# Substitutions in a nanobody designed against a Bacillota carbonic anhydrase

The starting design is a nanobody that sits along a helix of its target, a family 3 carbonic anhydrase from Bacillota. Structures and binding effects alike are computed by a model, not measured.

Target sequence: MTPEIDNSVFVAEGARVVGDVSIAKNSSIWYNTVVRGDINPIKIGQYTNIQDNCTVHVMYDFPCLIGDYVTVGHNVILHGCTVAANCLIGMGAILLGYAEIGENCIIGAGSLITERKRIPHNSLVMGSPGKIIRQVSPEEIEAIRQSALTYAELAQNYMRSSTYYE

Starting nanobody: QVQLQESGGGLVQPGGSLRLSCAASGSSFSSLNMGWYRQAPGKQRELVAAIGILGNTTYADSVKGRFTISRDNAKNTVYLQMNSLKPEDTAVYYCTAQDPDEAPLYWGQGTQVTVSS

A model of the two together, with the target as the first chain:
Amino acid sequence: MTPEIDNSVFVAEGARVVGDVSIAKNSSIWYNTVVRGDINPIKIGQYTNIQDNCTVHVMYDFPCLIGDYVTVGHNVILHGCTVAANCLIGMGAILLGYAEIGENCIIGAGSLITERKRIPHNSLVMGSPGKIIRQVSPEEIEAIRQSALTYAELAQNYMRSSTYYE
Amino acid sequence: QVQLQESGGGLVQPGGSLRLSCAASGSSFSSLNMGWYRQAPGKQRELVAAIGILGNTTYADSVKGRFTISRDNAKNTVYLQMNSLKPEDTAVYYCTAQDPDEAPLYWGQGTQVTVSS
Repeated sequence: MTPEIDNSVFVAEGARVVGDVSIAKNSSIWYNTVVRGDINPIKIGQYTNIQDNCTVHVMYDFPCLIGDYVTVGHNVILHGCTVAANCLIGMGAILLGYAEIGENCIIGAGSLITERKRIPHNSLVMGSPGKIIRQVSPEEIEAIRQSALTYAELAQNYMRSSTYYE
Repeated sequence: QVQLQESGGGLVQPGGSLRLSCAASGSSFSSLNMGWYRQAPGKQRELVAAIGILGNTTYADSVKGRFTISRDNAKNTVYLQMNSLKPEDTAVYYCTAQDPDEAPLYWGQGTQVTVSS
């Protein structure tokens, strides 16, 4: 199965995108990240960034689904989970199988989202195991969108410039 | 820690212009998304304009074509040029900064803009 990656998507050197993977426009996969859709599909929406050293994999019976305008911080593990649109997944977080993250959520750095956990929309979650701390504010919702747009533009600069490869 | 200080507000007639400035203190200004929010009495805060670390801009529909956001990384300053001001633009204007890898925002104290004859 060959990945279906929109032409506008930046895939950094050292990244590995394998199998039944679809990535929509203006998204980016950063250095040393592995996206492996070998036993179930992985779908990544538009304007979504998967930063350096992430692992995106699936369950034997469940896909990994990542929405639009999602920021996935460095060293995150997404393992057969669903992340709805406009979320920020803090660096070092681990999202386990069948977990469902609603729209406009912030998962704090280093948090553990256990199997089958359901996080309602507009939630700030922190800790290992993750707990809902409060609601995400309208201003934070806009900030998450701006983060996604910043990374989309940064990725386009990488595609236009060879300076970062030398 | 980033601290933000707005200036340039005041009273202006309809159709007039103002330029707001926001000076940032602390490190890493060039790595922060900057923005302006406003809050009129009895209303919720709303985004007016944002400018990313690479200069990309976003504007609320109500200000497009009239307001221009810009940044000067050498001076650690973000600006909002407000032209063709209307009474509806009357609000406290807040400067904001945001690390694009995080969600929480830093806020200035606000500066009052009043558009009235």

Numbering is sequential along each chain, not by an antibody scheme. The binder's framework covers target Glu139 and Glu142. Further along the helix, binder Asn33 in CDR1 hydrogen-bonds to target Thr150, and CDR2 rests against Thr150, Glu153 and Leu154. In CDR3, Gln98 hydrogen-bonds to target Ser147 and the Ala143 backbone, and Asp101 to target Gln51 and Tyr151.

Each candidate is made from, and compared with, the parent sequence, meaning the best design so far. All substitutions are in the binder.

## A103R

Q: What does A103R do in CDR3?

A: It is predicted to diminish binding sharply. Binder Ala103 lies against target Ile106, but with arginine the model cannot place the nanobody reliably. A long, charged side chain probably fits poorly in this hydrophobic spot. The parent sequence stays.

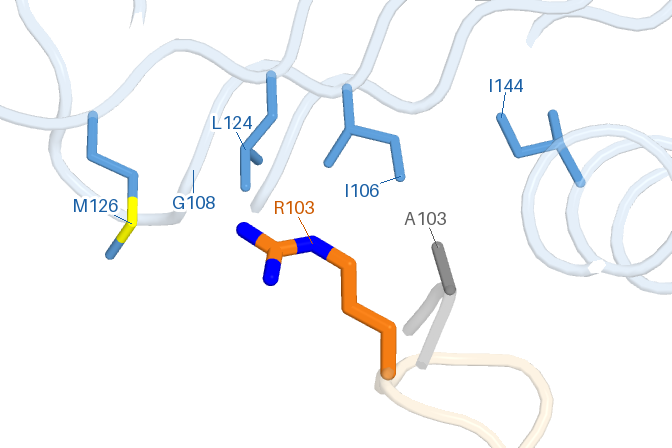
A103R beside target Ile106, Leu124, Met126 and Ile144, with the old side chain gray, the new one orange and target residues blue. Each close-up shows one of several predicted models, with close polar atoms joined by dashes; the discussion ignores those that don't recur across predictions.

## N33R, Q98A and P104V

Q: How does a candidate with N33R in CDR1 and Q98A and P104V in CDR3 fare?

A: Predicted binding falls steeply, and no dependable pose emerges. Binder Asn33 and Gln98 give up the side chains that hydrogen-bond to target Thr150, Ser147 and Ala143, while Pro104 only grazes target Glu140 in the parent. Those bonds may matter, but no substitution can be blamed individually. None is kept.

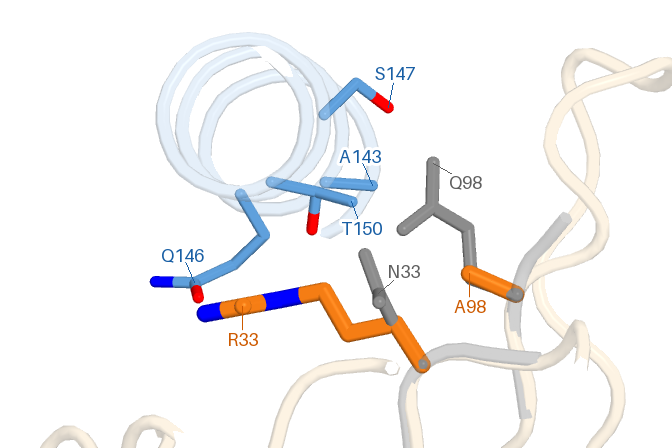
N33R and Q98A, laid onto the earlier design's pose, near target Ala143, Gln146, Ser147 and Thr150.

## G52L

Q: What follows from G52L in CDR2?

A: A large boost in binding is predicted. Binder Gly52 hardly reaches target Thr150, whereas leucine settles against Gln146 and Leu149. It likely fills a gap over the helix and buries nonpolar surface. This candidate becomes the parent sequence.

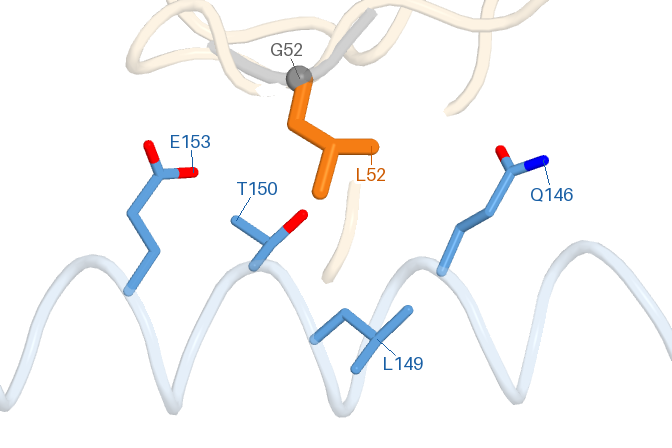
G52L with target Gln146, Leu149, Thr150 and Glu153.

## S31G, N33I, N56T and T58N

Q: What happens with S31G and N33I in CDR1, plus N56T and T58N in CDR2?

A: Together they are predicted to boost binding. Binder Ile33 trades a hydrogen bond to target Thr150 for nonpolar contact with Gln146 and Thr150. Binder Thr56 hydrogen-bonds to target Glu153, which asparagine only brushed, and binder Asn58 gains a hydrogen bond to target Gln146. Position 31 makes no lasting contact either way.

Nearby, binder Ala50 meets target Gln146, binder Leu52 shifts from Gln146 to Thr150, and binder Ile53 forms a backbone hydrogen bond with Thr150. The credit cannot be divided, and all four substitutions carry forward.

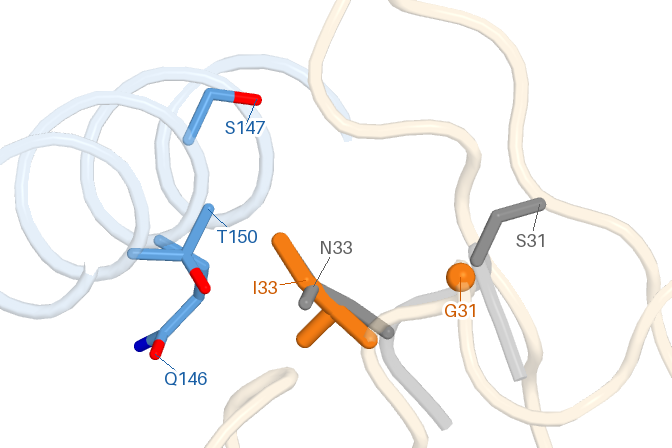
N33I and S31G, with target Gln146, Ser147 and Thr150.

## T57A

Q: How does T57A in CDR2 compare?

A: Predicted binding is essentially unchanged. Neither threonine nor alanine holds a contact with the target, so the lost hydroxyl probably contributes little. The parent sequence keeps Thr57.

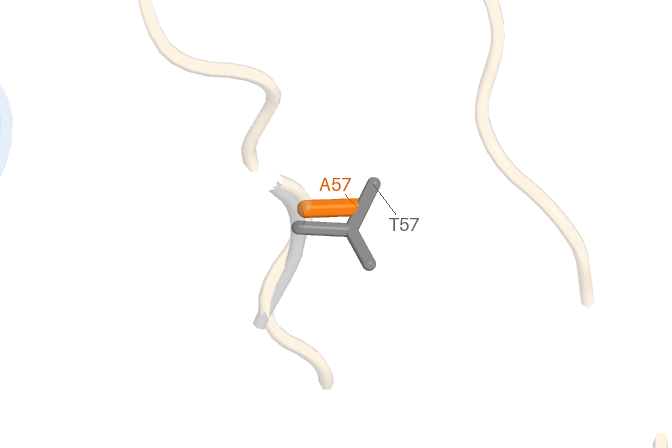
T57A, with no target residue close enough to draw.

## S28D, I33V, T56I and Q98N

Q: What comes of combining S28D, I33V, T56I and Q98N across the CDRs?

A: The set is predicted to diminish binding greatly. Binder Val33 and Asn98 are each a carbon shorter than before, and scarcely reach their target partners: Gln146 and Thr150 for valine, Ala143 and Ser147 for asparagine. Binder Ile56 keeps the backbone hydrogen bond to target Glu153 but cannot make the side-chain one. Position 28 stays out of contact. Lost reach is a plausible cause, though nothing isolates it. The candidate is dropped.

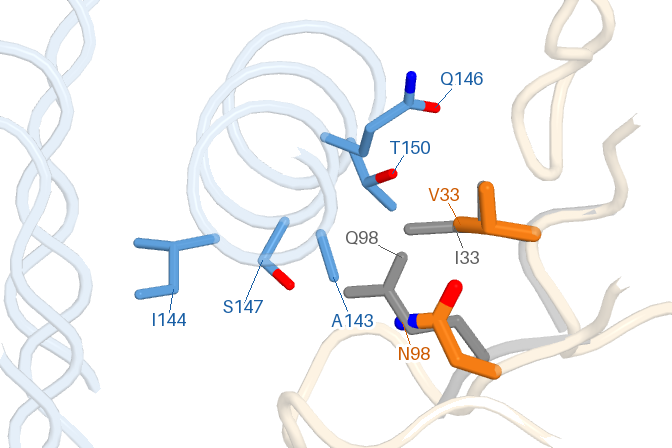
Q98N and I33V near target Ala143, Gln146, Ser147 and Thr150.

## T56N

Q: What is the effect of returning to asparagine in CDR2 with T56N?

A: The model predicts about the same binding. Binder Asn56 loses the side-chain hydrogen bond to target Glu153 but leans against it and keeps the backbone bond, while binder Ile53 gains a backbone bond to the same glutamate. Threonine's hydroxyl therefore seems dispensable. The parent sequence stands.

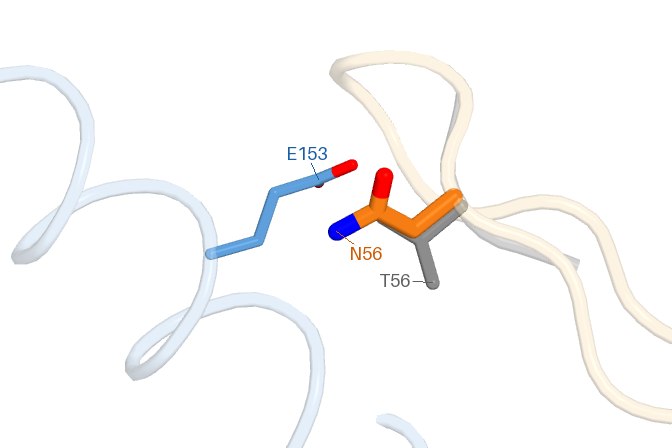
T56N next to target Glu153.

## I53Y

Q: What does an aromatic ring in CDR2, through I53Y, bring?

A: It is predicted to diminish binding. Binder Tyr53 retains the backbone hydrogen bond to target Thr150 and adds contact with Leu154, while binder Ala50 loses target Gln146. The ring may nudge the loop, but the contacts do not clearly explain the decline. Ile53 remains.

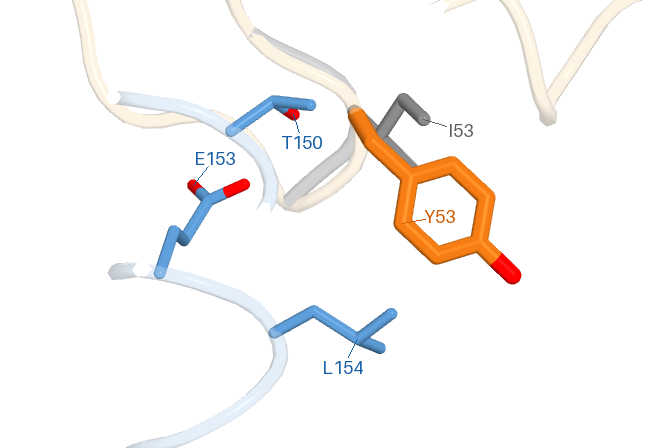
I53Y with target Thr150, Glu153 and Leu154.

## T57A, P100K and P104Y

Q: How does T57A in CDR2 fare alongside P100K and P104Y in CDR3?

A: This candidate is predicted to boost binding. Like proline, binder Lys100 has a backbone hydrogen bond to target Ser147 and touches Thr150, but it also stretches along Tyr151 and Leu154 and hydrogen-bonds to Tyr151. Lysine's long carbon chain and polar tip suit such a mixed surface.

Binder positions 57 and 104 make no lasting contact, and T57A alone is neutral. Lys100 is thus the likeliest contributor, although Tyr104 could act through loop shape. All three enter the parent sequence.

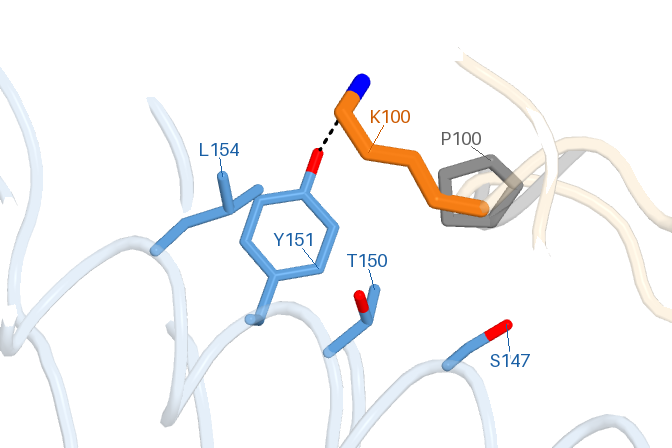
P100K with target Ser147, Thr150, Tyr151 and Leu154.

## I33L, A50Y, L54Y and E102Y

Q: What results from I33L in CDR1, A50Y and L54Y in CDR2, and E102Y in CDR3?

A: Binding is predicted to drop heavily, and the pose becomes uncertain. In the parent, binder Ile33 and Ala50 sit against target Gln146, binder Leu54 covers target Glu153, Leu154 and Asn157, and binder Glu102 is peripheral. The added rings may crowd the interface, but without a reliable structure that is conjecture. Nothing carries forward.

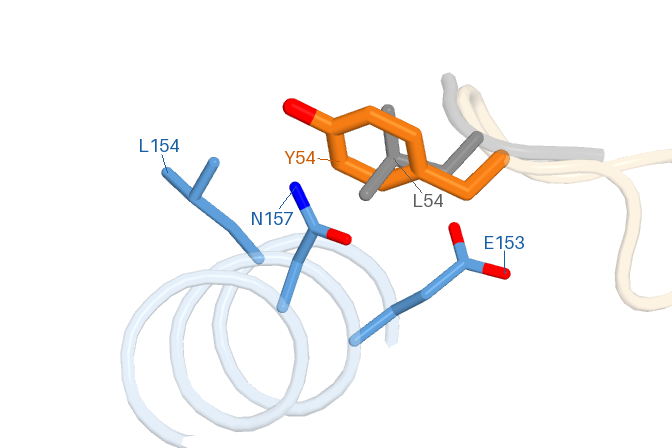
L54Y near target Glu153, Leu154 and Asn157.

## I33N, T56R, N58T and K100P

Q: What if I33N, N58T and K100P restore starting residues while T56R adds arginine to CDR2?

A: Diminished binding is predicted. Binder Asn33 regains its hydrogen bond to target Thr150, but Thr58 loses target Gln146 and Pro100 no longer reaches target Tyr151 or Leu154. Despite its complementary charge, binder Arg56 only skims target Glu153 and Leu149. These losses plausibly add up, and the parent sequence is retained.

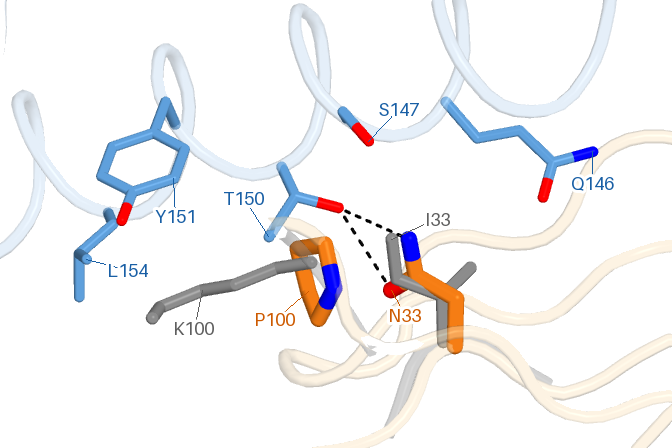
K100P and I33N with target Gln146, Thr150, Tyr151 and Leu154.

## A50V, N58I and D99T

Q: Where do A50V and N58I in CDR2, with D99T in CDR3, lead?

A: They are predicted to diminish binding. Binder Val50 still meets target Gln146, but Ile58 cannot hydrogen-bond to it, and position 99 remains marginal to target Ser147. Binder Ile53 and Gly55 also lose backbone bonds to target Glu153, and framework Leu47 loses target Glu142. The binder may sit less snugly, though the cause is not isolated. The set is discarded.

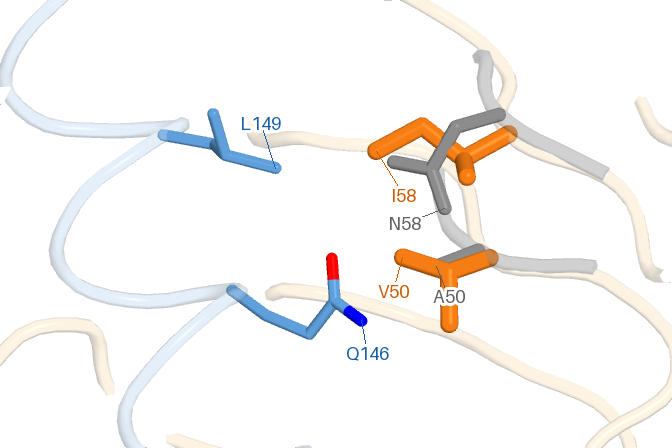
N58I and A50V beside target Gln146 and Leu149.

## G55K, T56Y and K100F

Q: How do G55K and T56Y in CDR2 work with K100F in CDR3?

A: A large loss of binding is predicted. Binder Phe100 covers the same target residues as lysine but lacks its hydrogen bond to Tyr151. Binder Lys55 and Tyr56 hold target Glu153 only through the backbone, and binder Ile33 and Leu52 slip off target Thr150. Added bulk and lost polar contacts could both contribute. The parent sequence is unchanged.

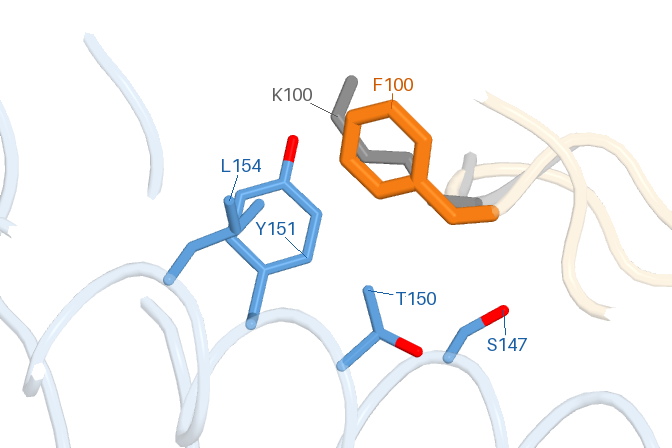
K100F with target Ser147, Thr150, Tyr151 and Leu154.

## G55A

Q: What does G55A do to CDR2?

A: It leaves predicted binding about level. The binder's backbone hydrogen bond to target Glu153 persists, so a methyl group appears to be tolerated. Gly55 stays.

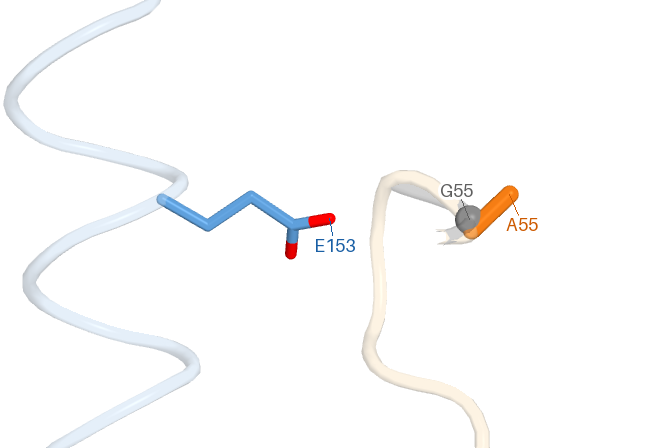
G55A next to target Glu153.

## E102I

Q: What happens when E102I removes a charge from CDR3?

A: Little changes in predicted binding. Either binder residue makes only glancing contact with target Leu88 and Ser147, which probably explains the indifference. The substitution is not adopted.

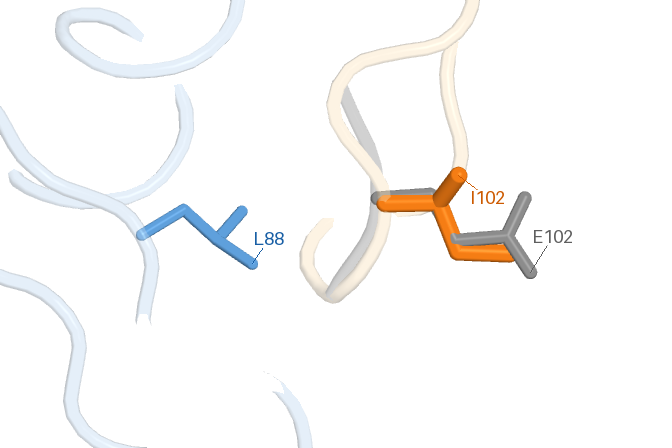
E102I near target Leu88.

## The final design

The best design is the candidate that introduces T57A, P100K and P104Y, and it inherits G52L, S31G, N33I, N56T and T58N. Its modelled interface is confident, and it is predicted to bind far better than the start.

Final nanobody: QVQLQESGGGLVQPGGSLRLSCAASGSSFSGLIMGWYRQAPGKQRELVAAILILGTANYADSVKGRFTISRDNAKNTVYLQMNSLKPEDTAVYYCTAQDKDEAYLYWGQGTQVTVSS

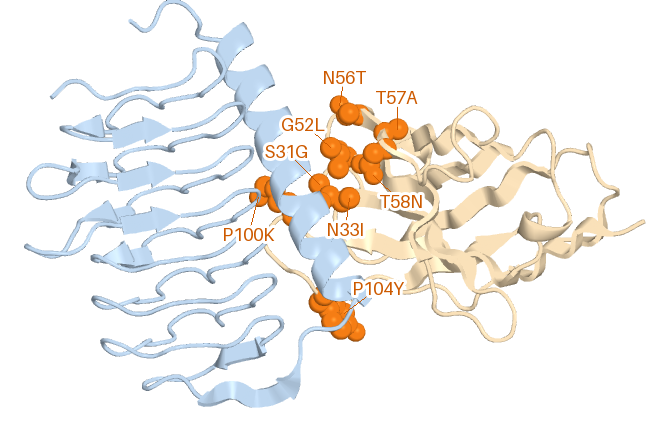
The final complex, with the target pale blue, the binder pale orange and side chains that differ from the start as orange spheres.

## What this target wants

The predictions favor close coverage of the target helix from Glu139 to Asn157. The clearest single gain is binder Leu52, a nonpolar side chain over target Leu149 and Thr150. With less certainty, since they change only in groups, the predictions favor Ile33 against target Gln146 and Thr150, polar Asn58 bonding to Gln146, and long, polar-tipped Lys100 reaching Tyr151.

Binder Gln98 and Asp101 supply hydrogen bonds from CDR3, and the framework holds target Glu139 and Glu142, with binder Arg45 forming a salt bridge to Glu139. Target Glu153 is held largely by the CDR2 backbone, where glycine or alanine serves at 55 and threonine or asparagine at 56. Binder positions 57 and 102 tolerate the substitutions tried.

The predictions argue against arginine at binder position 103 and tyrosine at 53. More tentatively, they disfavor shortening Ile33 or Gln98, removing the polar groups at 58 and 100, and crowding CDR2 with large side chains.